The target is DUF302 domain-containing protein.

Target sequence: MSEDPLKKLSDLASEAHTRIQQVHQHINPVVGVRRGMRDIGIPADAMTIDCLRTRRRIVLVLHDEDPGVLLYQFSTIDEDIGLDFQRMAMADVNVATLFSWMEDYFSDEAPDSPIH

Starting binder sequence: DDFYEYARRVYDDDDDPSLYTIEDDDGNEIYLVVYRRDVDGREQLRVEAYDEDGELMFEIGRNANGEDLEDLLDYVREYISDYDSFLAFLLNL

A model of the two together, with the target as the first chain:
């Protein structure tokens, strides 16, 4: 019927990944999508974008109770997810958004969090 | 095996998928389908993980830079290992 928000996010992440590889060959993140959560009562979809070199993680969540909103967090692979998700409208999410997050957060010179 | 027959129906013939079975921290079997696919002119190394019941748990992908299957499988074990923690958090979100 309408475009699946997870599909939109996945398509944007794929294009951003292509662009980051063209500009910064050493930034080769792993994009993961967790499935089957609704079958066990979790009303959300989740995506991770992980840099194995820096061990940094971008967590992206689409929760059914927050339609049209992207929840996101800048974290690490080695730590559990925290409660401090940031929010933005999915309508404002584009390829440049995800590209700049990957470029800024997966750089060797990136701070531990974009918010000091 | 029944899972392998299912996987062959879904993943078709190009770059015949490799099937692995691993265990989670509780000893449950997890089936991995590992394959390569051309996405937007770039070769990706992809892993799709299924539980004992054949339900898709997650899928991951990374540009294939000519090696790294062992490193990717090590990452998959980490990704599985924090799965319950991730789910528990989302249930309370």
């Amino acid at each position: 019927m309408s475009e699946d928000p997870l599909k939109k996010l996945s398509d944007l992440a794929s294009e951003a990944h292509t662009r980051i590889q063209q500009v910064h060959q050493h930034i080769n993140p792993v994009v993961g999508v967790r499935r089957g959560m609704r079958d066990i009562g979790i009303p959300a979809d989740a995506m991770t974008i992980d840099c194995l070199r820096t061990r940094r993680r971008i967590v992206l969540v689409l929760h059914d109770e927050d339609p049209g909103v992207l929840l996101y967090q800048f974290s690490t692979i080695d730590e559990d997810i925290g409660l401090d998700f940031q929010r933005m409208a999915m309508a404002d999410v584009n390829v440049a958004t995800l590209f700049s997050w990957m470029e800024d957060y997966f750089s060797d010179e990136a701070p531990d969090s974009p918010i000091h | 095996d029944d899972f392998y027959e299912y996987a062959r129906r879904v993943y078709d013939d190009d770059d015949d998928p490799s099937l692995y079975t691993i265990e989670d921290d509780d000893g449950n079997e997890i089936y991995l389908v590992v394959y390569r696919r051309d996405v937007d002119g770039r070769e990706q190394l992809r892993v799709e993980a299924y539980d004992e019941d054949g339900e898709l748990m997650f899928e991951i992908g990374r540009n294939a830079n000519g090696e790294d299957l062992e490193d990717l499988l090590d990452y998959v074990r980490e990704y599985i290992s924090d799965y319950d923690s991730f789910l528990a958090f989302l249930l309370n979100l």

None of these binders has been made or tested, so every structure and binding outcome here is a prediction.

The first trial makes three substitutions in the starting binder: I60W, R62L and Y79E. Predicted binding is severely impaired, and the complex cannot be modelled with confidence. In the baseline, strand residues I60 and R62 rest on the target's V30, while Y79, on the binder's helix, lies against target R34 and hydrogen bonds to T48. A bulky tryptophan may not fit, and glutamate gives up the aromatic ring, but neither can be singled out. The starting design remains the baseline.

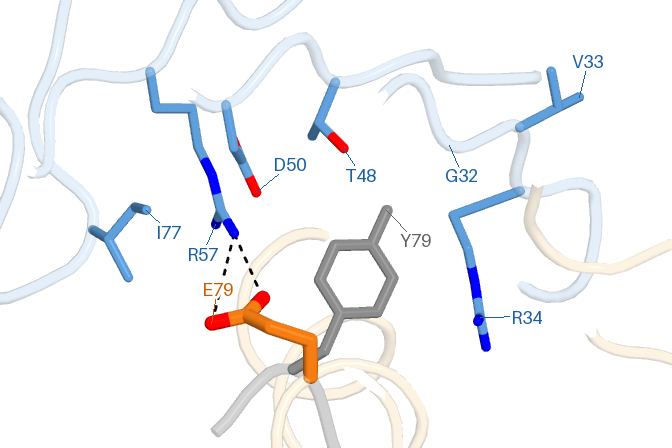
Y79E near target R34, T48 and D50, with the old side chain gray, the new one orange and target residues blue. The close-ups each come from a single predicted structure, whose polar contacts are dashed; the text counts only contacts that most of the models share.

Next come E59Q, Y79D and L90I, and the predicted call is much worse. Q59 keeps its backbone pairing with target V33 but loses the salt bridge to R35, and I90 no longer reaches target M37. D79 forms salt bridges with target R34 and R57 in place of the tyrosine's packing, and the binder shifts position. Complementary charges apparently do not make up for the losses.

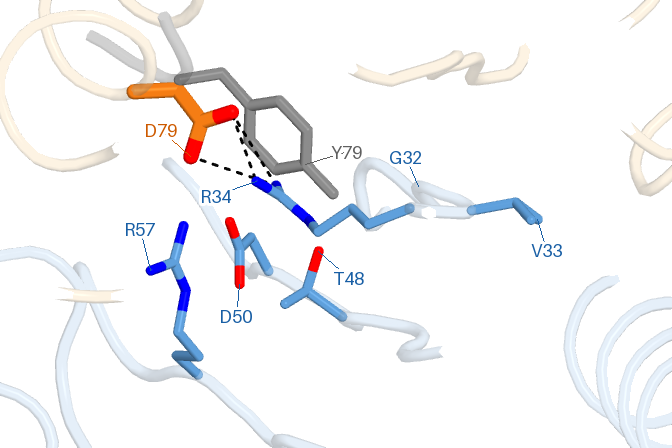
Y79D beside target R34, T48 and R57.

For R62V with L91Y, predicted binding stays put. V62 still touches the target's N28 and V30, though it cannot make arginine's hydrogen bond to the N28 backbone. Y91 leans on target I42 as the leucine does. That hydrogen bond looks dispensable, and the larger ring finds no new partner.

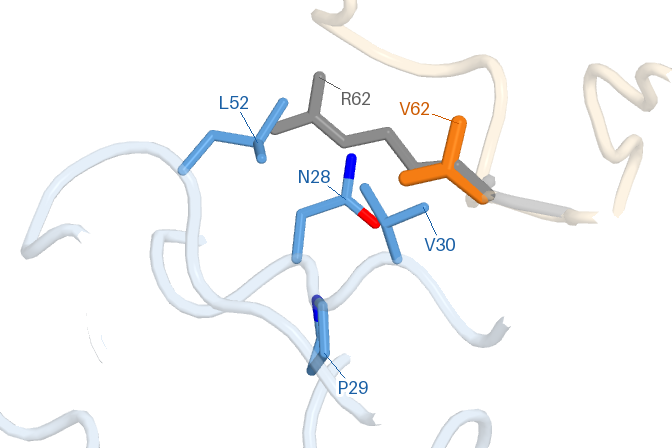
R62V beside target N28 and V30.

With L56E and D82E, modelled binding holds steady. Binder loop residue 56 gives up its contact with target R35, while the longer acid at 82 keeps the salt bridges to target R34 and R57. The baseline is unchanged.

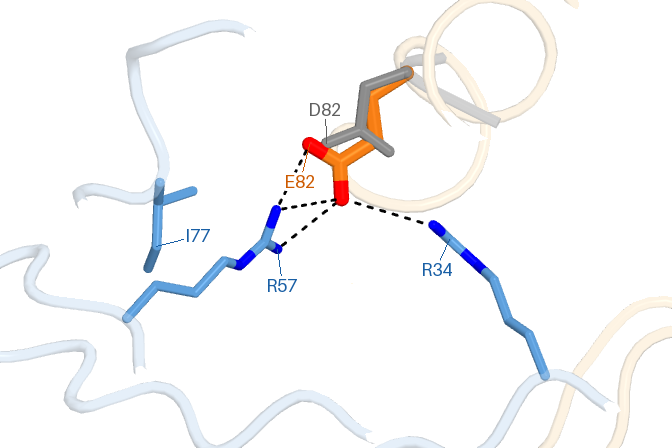
D82E with target R34, R57 and I77.

Under Y75L and F89Q, computed binding is preserved. L75 loses the tyrosine's hydrogen bond to target D50 but stays against V30 and L52 and reaches I77. Q89 still touches target I81 and L83, though no longer G82 or F85. Neither aromatic ring on this stretch of the binder's helix seems essential.

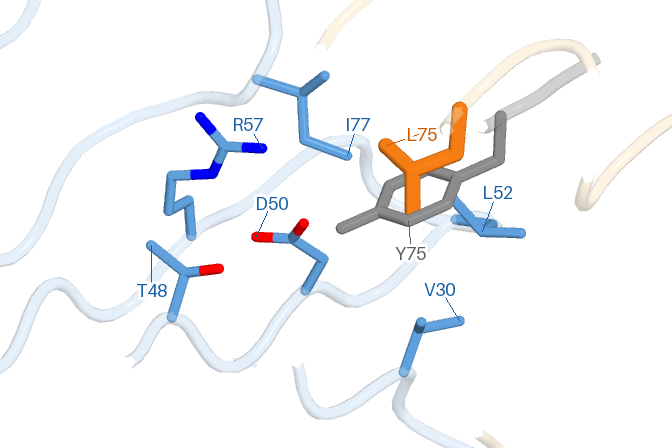
Y75L among target V30, D50, L52 and I77.

For E78D and F89L, the predicted call is no difference. The shorter D78 hardly reaches target R55, so that salt bridge goes. L89 covers the target's I81, L83 and F85 much as phenylalanine does, as might be expected of one hydrophobic side chain replacing another. Neither substitution is kept.

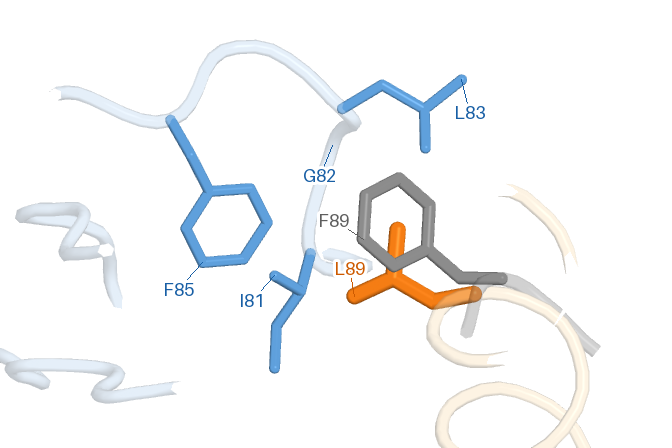
F89L against target I81, L83 and F85.

The next trial combines I60L, N63S and Y83Q, and predicted binding goes up. L60 keeps its contact with target V30 but leaves G32. S63 reproduces the asparagine's hydrogen bonds to target Q21 and N28 with a smaller side chain. Q83 hydrogen bonds to target R34, where the tyrosine stacks against R34 and bonds to the R35 backbone. Nearby, binder Y75 gains a hydrogen bond to target R57 and contact with I77. A better-seated helix could explain the gain, though no single substitution can claim it. All three enter the baseline.

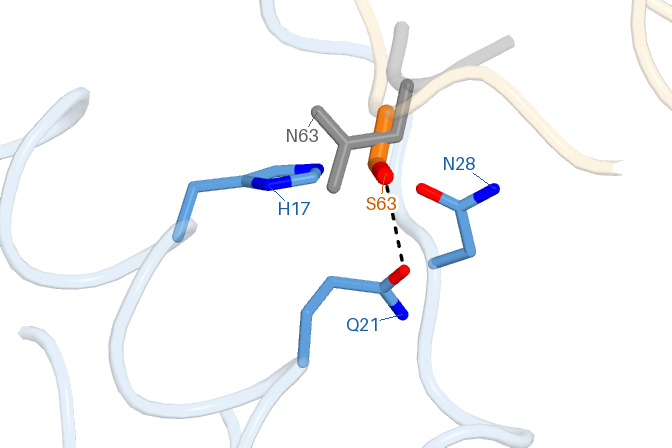
N63S near target H17, Q21 and N28.

With R42Q, Y75L and Y79H, predicted binding weakens sharply, and no reliable binding mode emerges. In the baseline, binder R42 touches target Q22, Y75 hydrogen bonds to target D50 and R57, and Y79 to T48. Y75L has already been tolerated in another combination, so suspicion falls on its companions, or on losing both tyrosines at once.

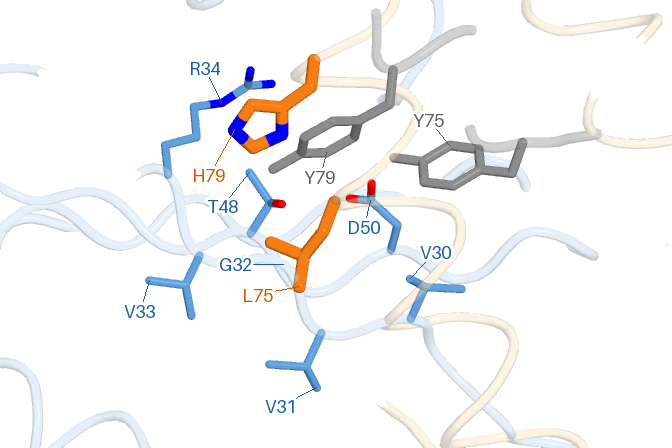
Y75L and Y79H laid onto the earlier design's pose, near target V30, R34, T48 and D50.

Modelled binding under D82E, Q83D and F86Y is preserved. E82 forms a salt bridge with target R57 that the baseline's aspartate lacks, while D83 loses the bond to target R34. F86 nestles among the target's R34, A46, T48, V59 and I81, but the more polar Y86 keeps only I81. Gains and losses may cancel, and the baseline stands.

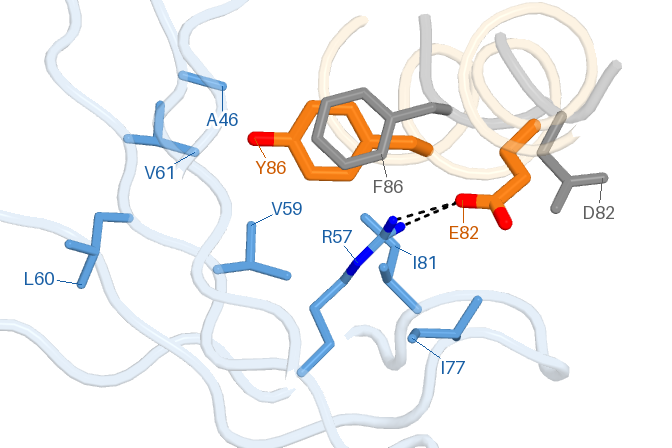
F86Y and D82E near target A46, R57, V59 and I81.

For D82Q with F89L, the predicted call is better. In this baseline, D82 only grazes target I77. Glutamine is longer and can both donate and accept hydrogen bonds, and it engages target R57 and the backbone of I77. L89 spreads across target I81, L83 and F85, where the phenylalanine now reaches only I81. F89L made no difference alongside E78D, which hints at a role for Q82, but the background was different then. Both substitutions join the baseline.

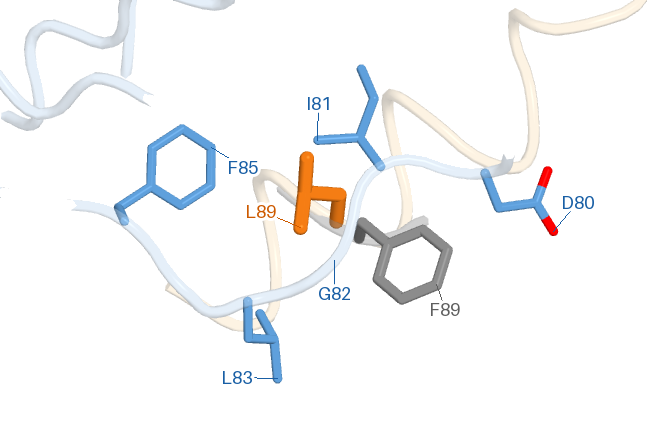
F89L beside target I81, L83 and F85.

After S85A, L87E and N92R, computed binding stays put. A85 loses the serine's faint contact with target D80, E87 still lies against target I42, and R92 settles on target L83. These binder positions seem peripheral enough to take a charge or a smaller side chain.

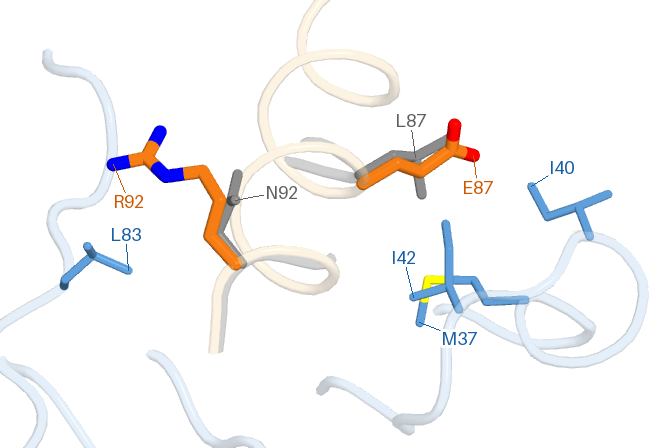
L87E and N92R with target M37, I42 and L83.

With Y79H and F86W, predicted binding weakens. H79 stays on target R34 but loses the tyrosine's hydrogen bond to T48. W86 keeps the phenylalanine's partners and adds target T48, yet binder L90 and L93 lose touch with target A46 and V61, respectively. The shorter histidine may be responsible, or the larger ring may crowd the helix.

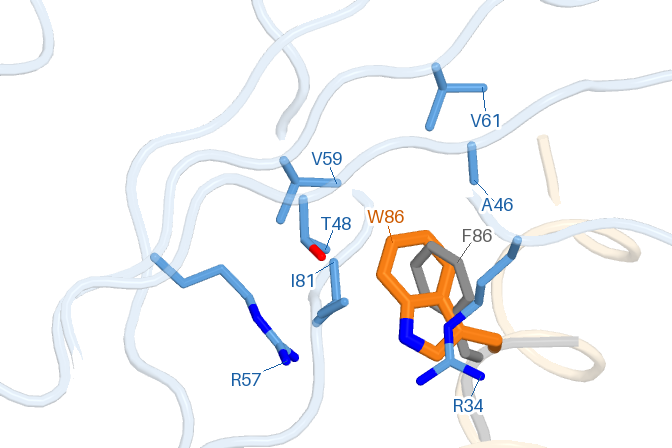
F86W among target R34, A46, T48, V59 and I81.

Predicted binding under I30V, Y79H and Q82A is impaired. Binder position 30 has no lasting contact with the target either way. H79 again misses target T48, and A82 cannot make glutamine's bonds to target R57 and I77. Binder Y75 also loses its hold on those two residues. Every variant replacing Y79 has fared worse, which suggests the tyrosine matters, although it is never changed alone.

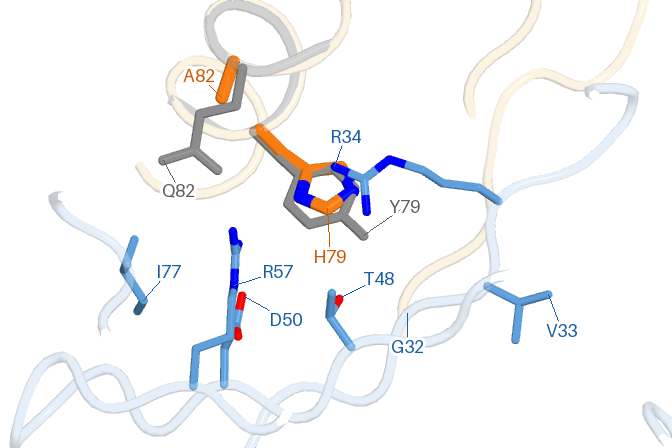
Y79H and Q82A near target R34, T48, R57 and I77.

For R42Q, Q44R and Y75L, the modelled call is no difference. Binder Q42 stays on target T18 and adds a bond to its backbone. R44 reaches the same target helix, bonding to S14 and T18, where the glutamine has no steady partner. L75 keeps the tyrosine's packing but drops its bonds to target D50 and R57. Since R42Q and Y75L are tolerated here, Y79H becomes the likelier cause of their earlier collapse, though R44 could be compensating.

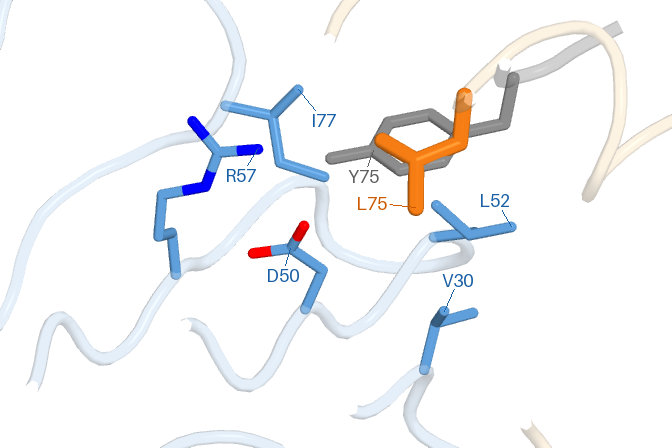
Y75L among target V30, D50, L52, R57 and I77.

Given G61A and N92R, predicted binding stays put. Binder residue 61 pairs with target V31 through its backbone, and that pairing survives the added methyl group. R92 again rests on target L83, which the asparagine only brushes, with no evident benefit.

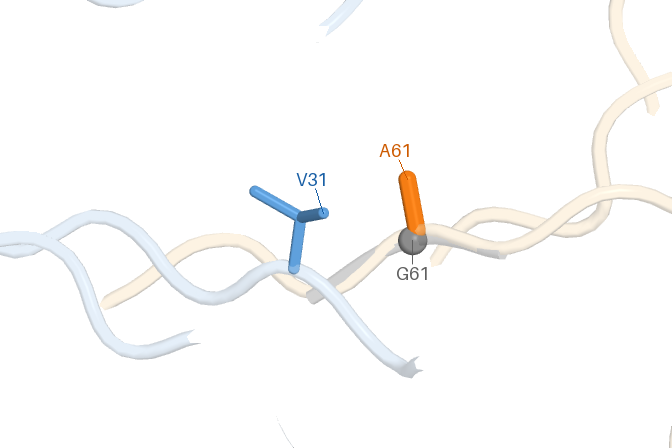
G61A beside target V31.

With E29P, G61A and L91R, computed binding holds steady. Binder position 29 stays clear of the target, and A61 again pairs with target V31. R91 keeps the leucine's contact with target I42 and adds a hydrogen bond to the I40 backbone, while binder Y75 loses target R57 and I77. None of these substitutions is kept.

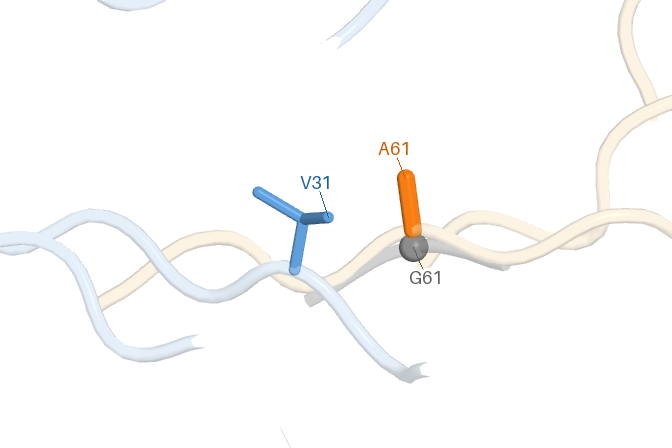
G61A next to target V31.

The best design overall carries I60L, N63S, D82Q, Y83Q and F89L. It is predicted to bind better than the start, with a confidently modelled interface.

Final binder sequence: DDFYEYARRVYDDDDDPSLYTIEDDDGNEIYLVVYRRDVDGREQLRVEAYDEDGELMFELGRSANGEDLEDLLDYVREYISQQDSFLALLLNL

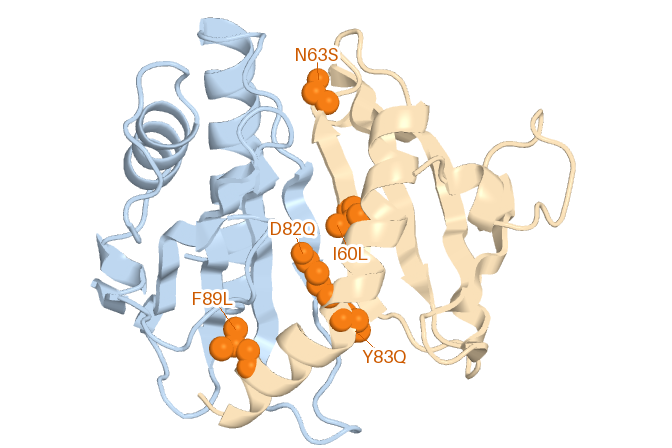
The final complex, with the target pale blue, the binder pale orange and side chains that differ from the start as orange spheres.

The predictions favor a binder that pairs a strand with the target's V31 and V33 and lays a helix over the neighboring surface. On the strand, they favor keeping E59 opposite target R35, with leucine at 60 against V30, glycine or alanine at 61, and a small polar residue at 63 for Q21 and N28.

On the helix, the preferred residue at 79 is tyrosine, spanning target R34 and T48. Glutamines at 82 and 83 suit the target's R57 and R34, respectively. F86, L89 and L90 supply hydrophobic cover for target M37, I42, A46, V59, V61, I81, L83 and F85. Position 75 accepts tyrosine or leucine, and 87, 91 and 92 tolerate charge.

Above all, the predictions argue against an acid or histidine at 79. Tryptophan at 60 or 86 and alanine at 82 also appear only in poorer designs, though always alongside a change at 79, so the case against them is weaker.